# Side-chain replacements in a minibinder against a Delftia YpsA SLOG family protein

The site on the target, a YpsA SLOG family protein from Delftia, posed a problem of mixed chemistry. Its helices and loops placed small alanines and aliphatic side chains beside charged and polar groups, so a binder had to cover nonpolar surface without leaving buried polar atoms unpaired.

Target sequence, possibly one domain of the protein: MALTLLEHSSSGYVGRTFANATSADLTLAFACDFTTAGEKLTARSAASRLVRLRLQEDADPAESAACVLRAKGVRPLQSVNIAGNGLYTLVQYGWTQARINQWVYDVLKLVHHTADLRAVRSGGQTGVDLAGLVAGCALGLPTTGLFPRGFRQRDAEGTDISRRAEDLRTEITGWVNALRR

Starting minibinder, 73 residues: SLDDLSPSEFLRYVLYRRIFRQHYEARGGDAEGVSFAELVEAASQGSPADRAEVAAFADELKAFRDRGDDDLR

Folding the sequences together gives this model.
């Protein structure tokens, strides 16, 4: 697994969000709710290099992948930053971590097959960010998680927690093994 | 028009355009501004490997043409 786990110098979410958005060709934001503070921050950070991909029960991964490829146009697409709702938001819409892992993987598999992605990154938050790291690893791509200092996340109950890199690596490996591939 | 393609058809178009542009450039061409139809025609006159790729695409192209969109060529 080509997984790199890094900490931003700030323990807040703002700094690493800007760093992740500016370090990739496009930011792909998956969300049930785009009005959250996190999604507004992502939109400001990515600016014109943002593709919004609404999570819906009847959606087709090919539809989302096509949106990405249409947004890329004639420009090369080598790297993507994965952003979106945290698990604390997703659970309110019936999305589990396992479900968002599978969805992001299905979309990125199509994007990678079509555009030959070279790298995947995310901010490491629960929910979509974590799904991005799982998908990048499962596709055999160089994958970077740039977390707030302390490997901070917010769990499904809305509690801020600090993680250890070793525990995150074990969790991500477990999720990769759980994907339907 | 490319806007008429289903999501899956559009993804396949993008994939094959990338493949044929790569082949065109590998043969010394400059693919900038070259239409998809021109890329396919050049590959059809190319090496046995190039012609095999055109044959593989032809099966995909029949599915696209069932929609009545000839611009995929």
């Amino acid at each position: 697994m080509a997984l790199t786990l890094l900490e931003h110098s700030s323990s807040g979410y703002v700094g690493r969000t800007f760093a992740n958005a500016t370090s990739a060709d496009l930011t792909l934001a998956f969300a049930c709710d785009f009005t959250t503070a996190g999604e507004k921050l992502t939109a400001r950070s990515a600016a014109s290099r943002l593709v919004r991909l609404r999570l819906q029960e009847d959606a087709d991964p090919a539809e989302s992948a096509a949106c990405v490829l249409r947004a890329k146009g004639v420009r090369p697409l080598q790297s993507v930053n994965i952003a979106g709702n945290g698990l604390y938001t997703l659970v309110q819409y019936g999305w589990t971590q396992a479900r968002i892992n599978q969805w992001v993987y299905d979309v990125l598999k199509l994007v990678h097959h079509t555009a030959d992605l070279r790298a995947v990154r995310s901010g490491g938050q629960t929910g979509v960010d974590l799904a991005g790291l799982v998908a990048g690893c499962a596709l055999g791509l160089p994958t970077t998680g740039l977390f707030p200092r302390g490997f901070r996340q917010r769990d499904a109950e809305g509690t801020d927690i600090s993680r250890r890199a070793e525990d995150l690596r074990t969790e991500i490996t477990g999720w990769v093994n759980a994907l339907r591939r | 028009s490319l806007d008429d393609l289903s999501p899956s058809e559009f993804l396949r178009y993008v994939l094959y355009r990338r493949i044929f542009r790569q082949h065109y450039e590998a043969r010394g061409g400059d693919a900038e501004g070259v239409s998809f139809a021109e890329l396919v025609e050049a590959a059809s006159q190319g090496s046995p490997a190039d012609r095999a790729e055109v044959a593989a695409f032809a099966d995909e192209l029949k599915a696209f043409r069932d929609r009545g969109d000839d611009d995929l060529r």

The starting design, which was the first baseline, faced the target with P7, F10, L11, V14, L15 and R18 of helix 1, while its loop residue D3 formed a salt bridge with target R70. All structures and binding effects were computed, and are plausible estimates rather than measurements. Every replacement was made in the binder and judged against the baseline, the best design up to that point.

## 1. L5->A and F10->A

Binder loop residue L5 only grazed target R70, whereas F10 lay against target A66, L69 and R70. The prediction for the two alanines was severely impaired binding, and the baseline was kept. No reliable binding geometry emerged. Loss of the phenyl ring was the likelier cause, although the replacements were not separated.

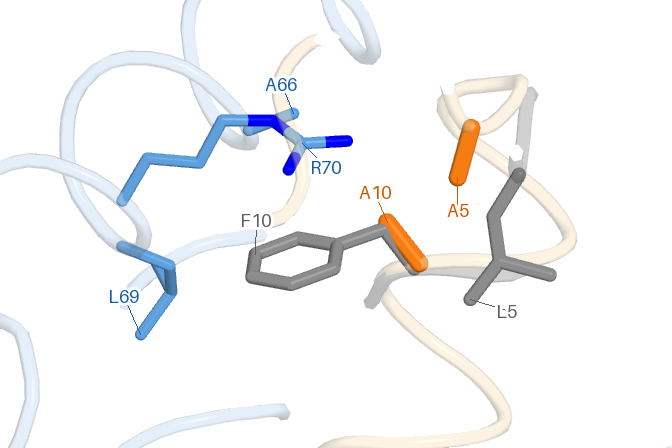
F10->A and L5->A overlaid on the baseline pose near target A66, L69 and R70, with old side chains gray, new ones orange and target residues blue. Only one of the repeated predictions is pictured each time, with dashes for its possible hydrogen bonds; the description keeps to bonds found in a majority of the models.

## 2. P7->V

Binder P7, early in helix 1, rested on target A62 and E63. With valine there, the complex was expected to be less stable, and proline was retained. The design could not be placed with confidence. Proline's compact ring may have suited both the helix start and the close approach to the target.

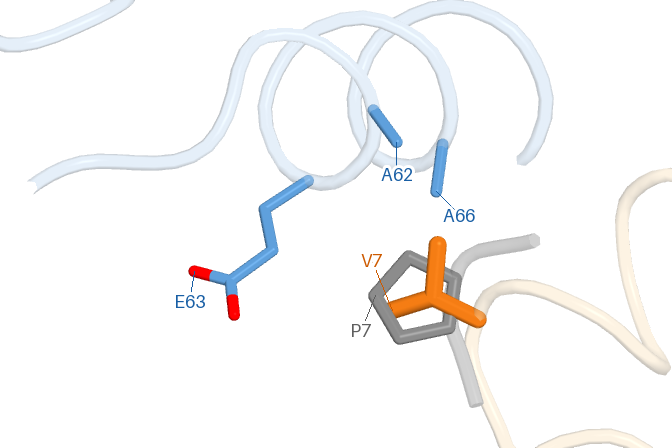
P7->V beside target A62, E63 and A66.

## 3. D3->Y and F10->H

Binder D3 paired with target R70, which F10 also touched along with A66 and L69. The replacements sharply compromised predicted affinity and were discarded. The new contacts were uncertain, but losing the charge pair, adopting a smaller and more polar ring at position 10, or both could have been responsible.

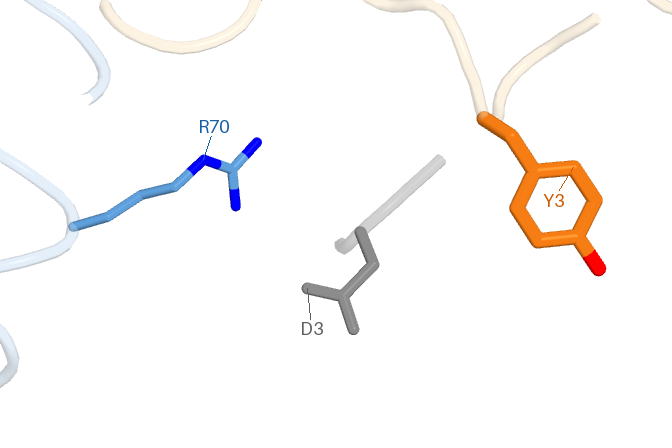
D3->Y overlaid on the baseline pose beside target R70.

## 4. P7->M and F10->Y

Binder P7 and F10 together covered target A62, E63, A66, L69 and R70. The methionine and tyrosine design was predicted to bind far more weakly than the baseline, which stood. Its position on the target was unresolved. Both side chains grew, possibly crowding the target helix.

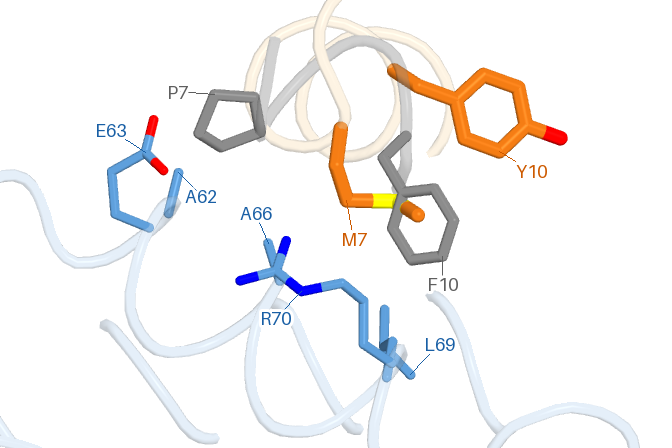
F10->Y and P7->M along target A62, E63, A66, L69 and R70.

## 5. V14->Q

Binder V14, in the middle of helix 1, contacted target L69 and T114. When glutamine was introduced, computed binding went down steeply, so valine stayed. No dependable pose was found. In this sequence context, the amide may have lacked the hydrogen bonds needed to offset lost nonpolar contact.

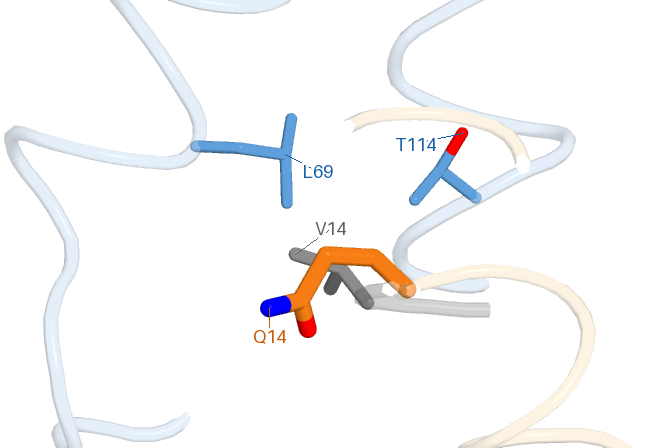
V14->Q near target L69 and T114.

## 6. F10->E and L11->W

Binder F10 covered target A66, L69 and R70, and L11 nestled among target A62, A65, L69, L110 and T114. The calculation indicated greatly impaired binding, and neither replacement was kept. No clear arrangement resulted. A carboxylate on nonpolar surface and a bulky indole in leucine's space were both plausible liabilities.

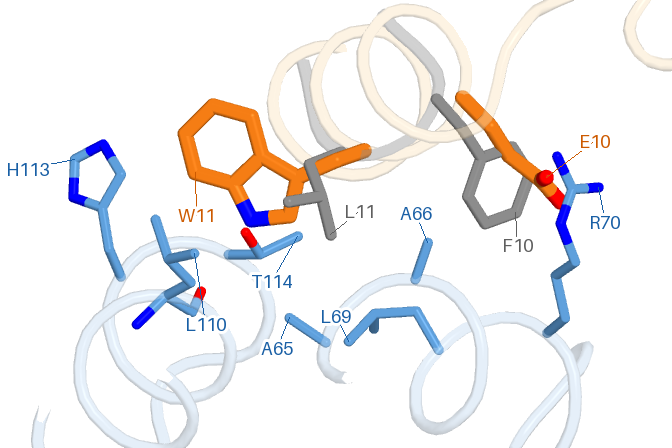
L11->W and F10->E overlaid on the baseline pose among target A65, A66, L69, R70, L110, H113 and T114.

## 7. F10->R and E25->S

Binder F10 touched target A66, L69 and R70, while E25, farther along helix 1, had no lasting contact. With both replacements, the complex was expected to be much less stable, and the baseline held. The pose was uncertain. Arginine may have covered nonpolar surface poorly or repelled target R70, though an effect of the serine was not excluded.

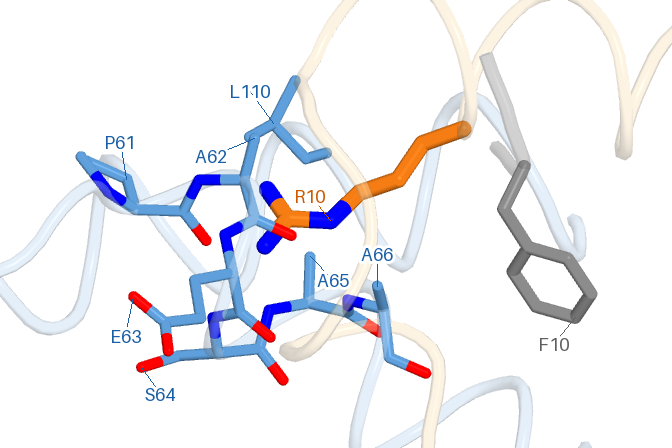
F10->R overlaid on the baseline pose, with target P61 through A66 and L110.

## 8. F10->H and V14->L

Binder F10 and V14 both met target L69, with F10 also reaching target A66 and R70, and V14 reaching target T114. The pair heavily compromised modelled affinity and was dropped. Contacts could not be assigned, leaving histidine's polarity and leucine's extra bulk as possible causes.

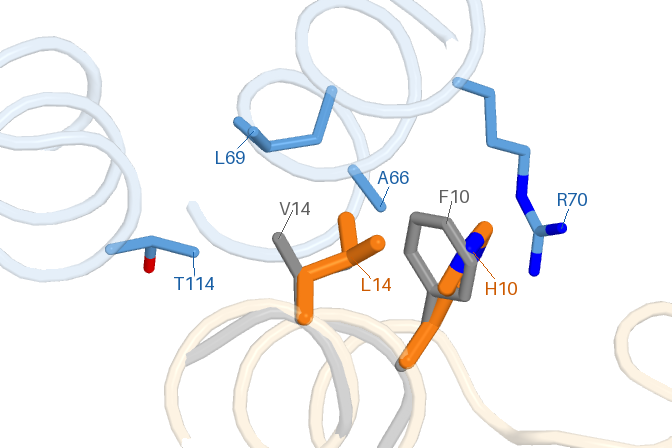
F10->H and V14->L overlaid on the baseline pose near target A66, L69, R70 and T114.

## 9. L15->R

Binder L15, in helix 1, touched only target T114. The arginine design was predicted to bind more strongly and became the baseline. R15 lay against target H113 and T114 and hydrogen-bonded to the H113 backbone, while binder L11 lost contact with target L110. Arginine probably helped because its aliphatic stem preserved packing while its tip reached a backbone carbonyl.

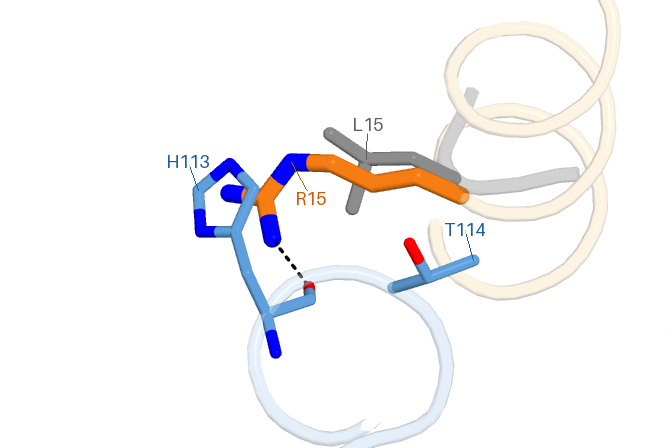
L15->R beside target H113 and T114.

## 10. V14->N and R15->E

Binder V14 contacted target L69 and T114, and R15 engaged target H113 and T114. With both replacements applied, computed binding fell sharply, and the baseline was unchanged. No trustworthy pose remained. Glutamate's inability to donate arginine's hydrogen bond may have mattered, as may poorer packing by asparagine.

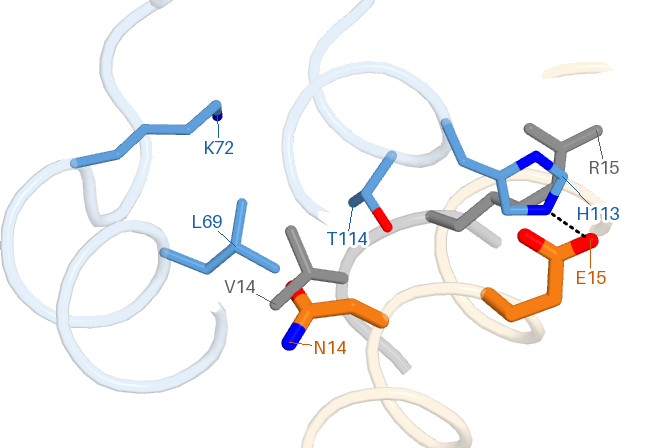
R15->E and V14->N near target L69, K72, H113 and T114.

## 11. F57->H and R73->K

Neither binder F57, in helix 3, nor the C-terminal R73 held a steady target contact. The prediction was greatly improved binding, and both replacements entered the baseline. H57 still had no steady contact, but binder K73 formed a backbone-to-backbone hydrogen bond with target V74, and binder R18 gained a bond to the target H113 backbone. Neither bond used a new side chain, suggesting an indirect effect that could not be assigned to either replacement.

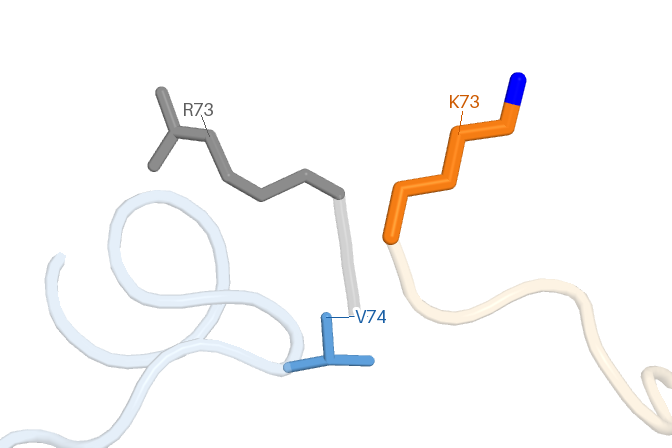
R73->K near target V74, with the previous binder overlaid on the new pose.

## 12. F10->Y and L72->F

Binder F10 lay on target A66, L69 and R70, and binder L72, in the terminal loop, on target G73 and V74. With both replaced, the complex was expected to be less stable, and the design was set aside. Y10 kept target L69 and R70 but lost A66, F72 found no steady partner, and binder K73 lost its backbone bond. The larger residue at position 72 may have dislodged the tail, although tyrosine could also have contributed.

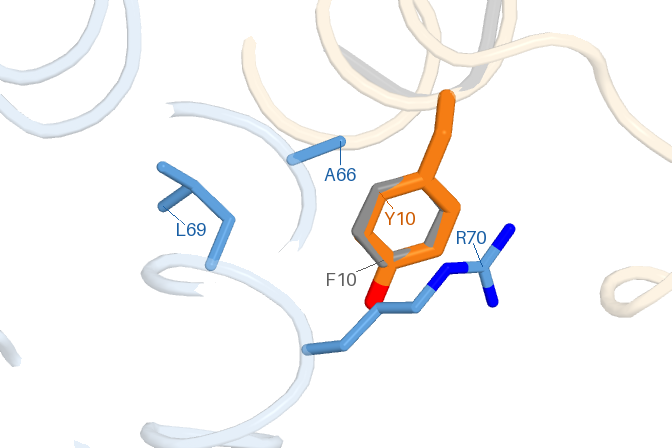
F10->Y beside target A66, L69 and R70.

## 13. D3->Q and F10->E

Binder D3 supplied the salt bridge to target R70, beside the patch covered by F10. These replacements severely compromised predicted affinity and were not retained. The binding geometry was unresolved. Removal of the charge pair, the aromatic cover or both probably loosened this end of the interface.

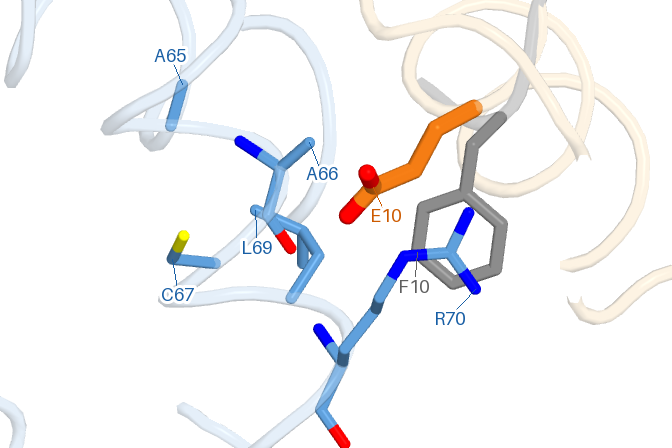
F10->E overlaid on the baseline pose near target A65, A66, C67, L69 and R70.

## 14. V14->Q and H23->A

Binder V14 touched target L69 and T114, while H23, also in helix 1, had no persistent contact. This design was predicted to bind more strongly than the baseline and replaced it. Q14 packed against target L69 and hydrogen-bonded to target K72 and the backbones of L69 and G73. Binder R15 gained a hydrogen bond to target H113, binder R17 and R21 reached target V74 and P76 respectively, and F10 lost target A66.

The same glutamine had been strongly disfavored in design 5. H23->A, the replacements adopted in between, or both may have allowed a pose in which its amide found partners.

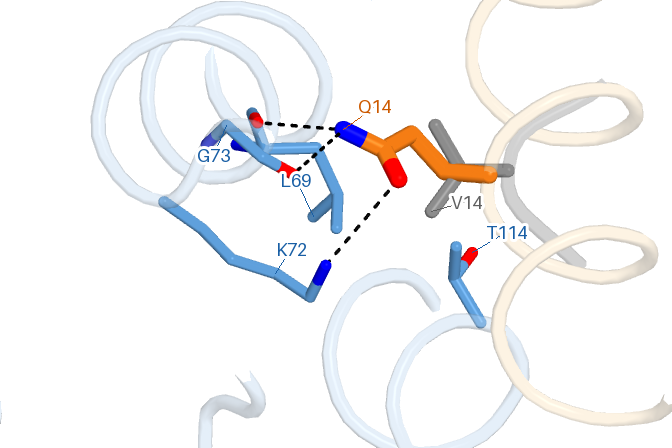
V14->Q among target L69, K72, G73 and T114.

## 15. S8->E and R21->V

In helix 1, binder S8 brushed target A62, while R21 touched target P76 and hydrogen-bonded to the V74 backbone. When both were replaced, computed binding dropped greatly, and the baseline stood. E8 contacted target A62 but sat near the like charge of target D60, and V21 made no steady contact. Binder Q14 lost both backbone bonds and L11 lost target A66. Repulsion, release of the target loop or both apparently outweighed a restored F10 contact with target A66 and a new salt bridge from binder R18 to target D116.

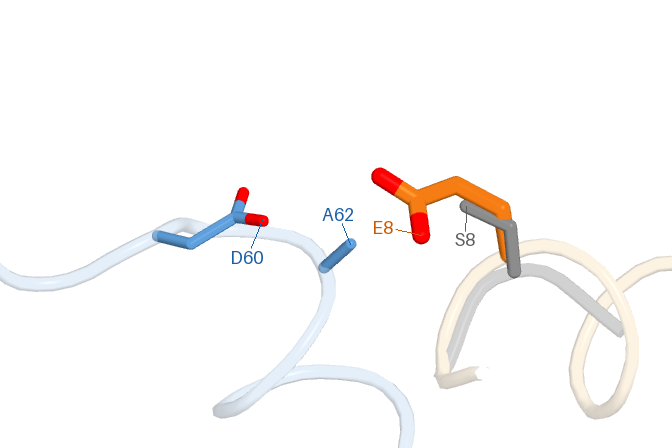
S8->E near target D60 and A62.

## 16. P7->V and A63->R

Binder P7 rested on target A62 and E63, while binder A63, in helix 3, had no stable contact. The calculation indicated severely impaired binding, and both replacements were rejected. No reliable pose was obtained. Design 2 implicated the valine, but the arginine's share was unknown.

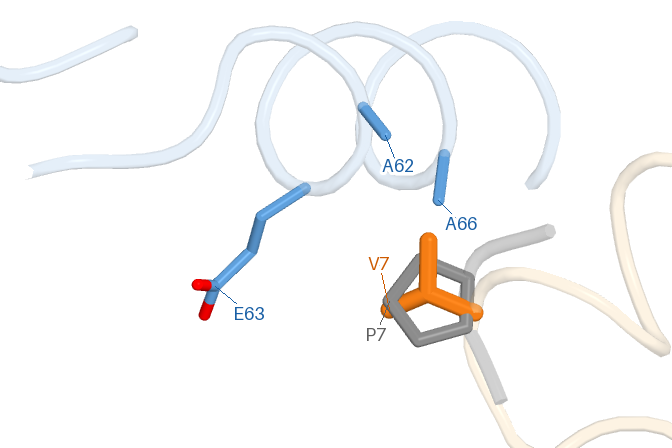
P7->V next to target A62, E63 and A66.

## Final design and preferences of the target

Design 14 was the best overall. It carried V14->Q, L15->R, H23->A, F57->H and R73->K, had a confidently modelled interface, and was predicted to bind far better than the start.

Final sequence: SLDDLSPSEFLRYQRYRRIFRQAYEARGGDAEGVSFAELVEAASQGSPADRAEVAAHADELKAFRDRGDDDLK

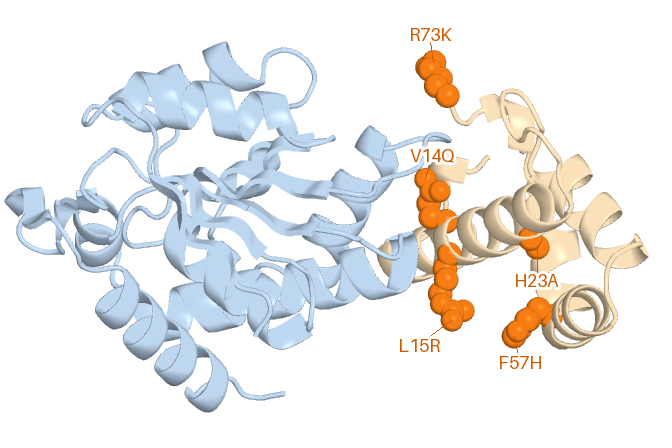
The final complex, with the target pale blue, the binder pale orange and side chains that differ from the start as orange spheres.

The predictions favored a nonpolar core on binder helix 1: compact P7 against target A62 and E63, aromatic F10 against target L69 and R70, and aliphatic L11 among the target's alanines, L69 and T114. Acidic binder D3 flanked this core by pairing with target R70. Farther along, they favored long hydrogen-bond donors directed at the target backbone, with binder Q14 reaching L69 and G73, R18 reaching H113 and T114, and R21 reaching V74. Binder R15, which engaged target H113, was the only gain isolated in a single replacement, and the value of Q14 depended on context. The binder's L72 and K73 held the target loop around V74.

The predictions disfavored valine at binder position 7 and every design that replaced F10, although F10 was never changed alone. Also disfavored, again only in paired replacements, were loss of binder D3 or R21, glutamate at position 8 or 15, and larger aromatic side chains at position 11 or 72.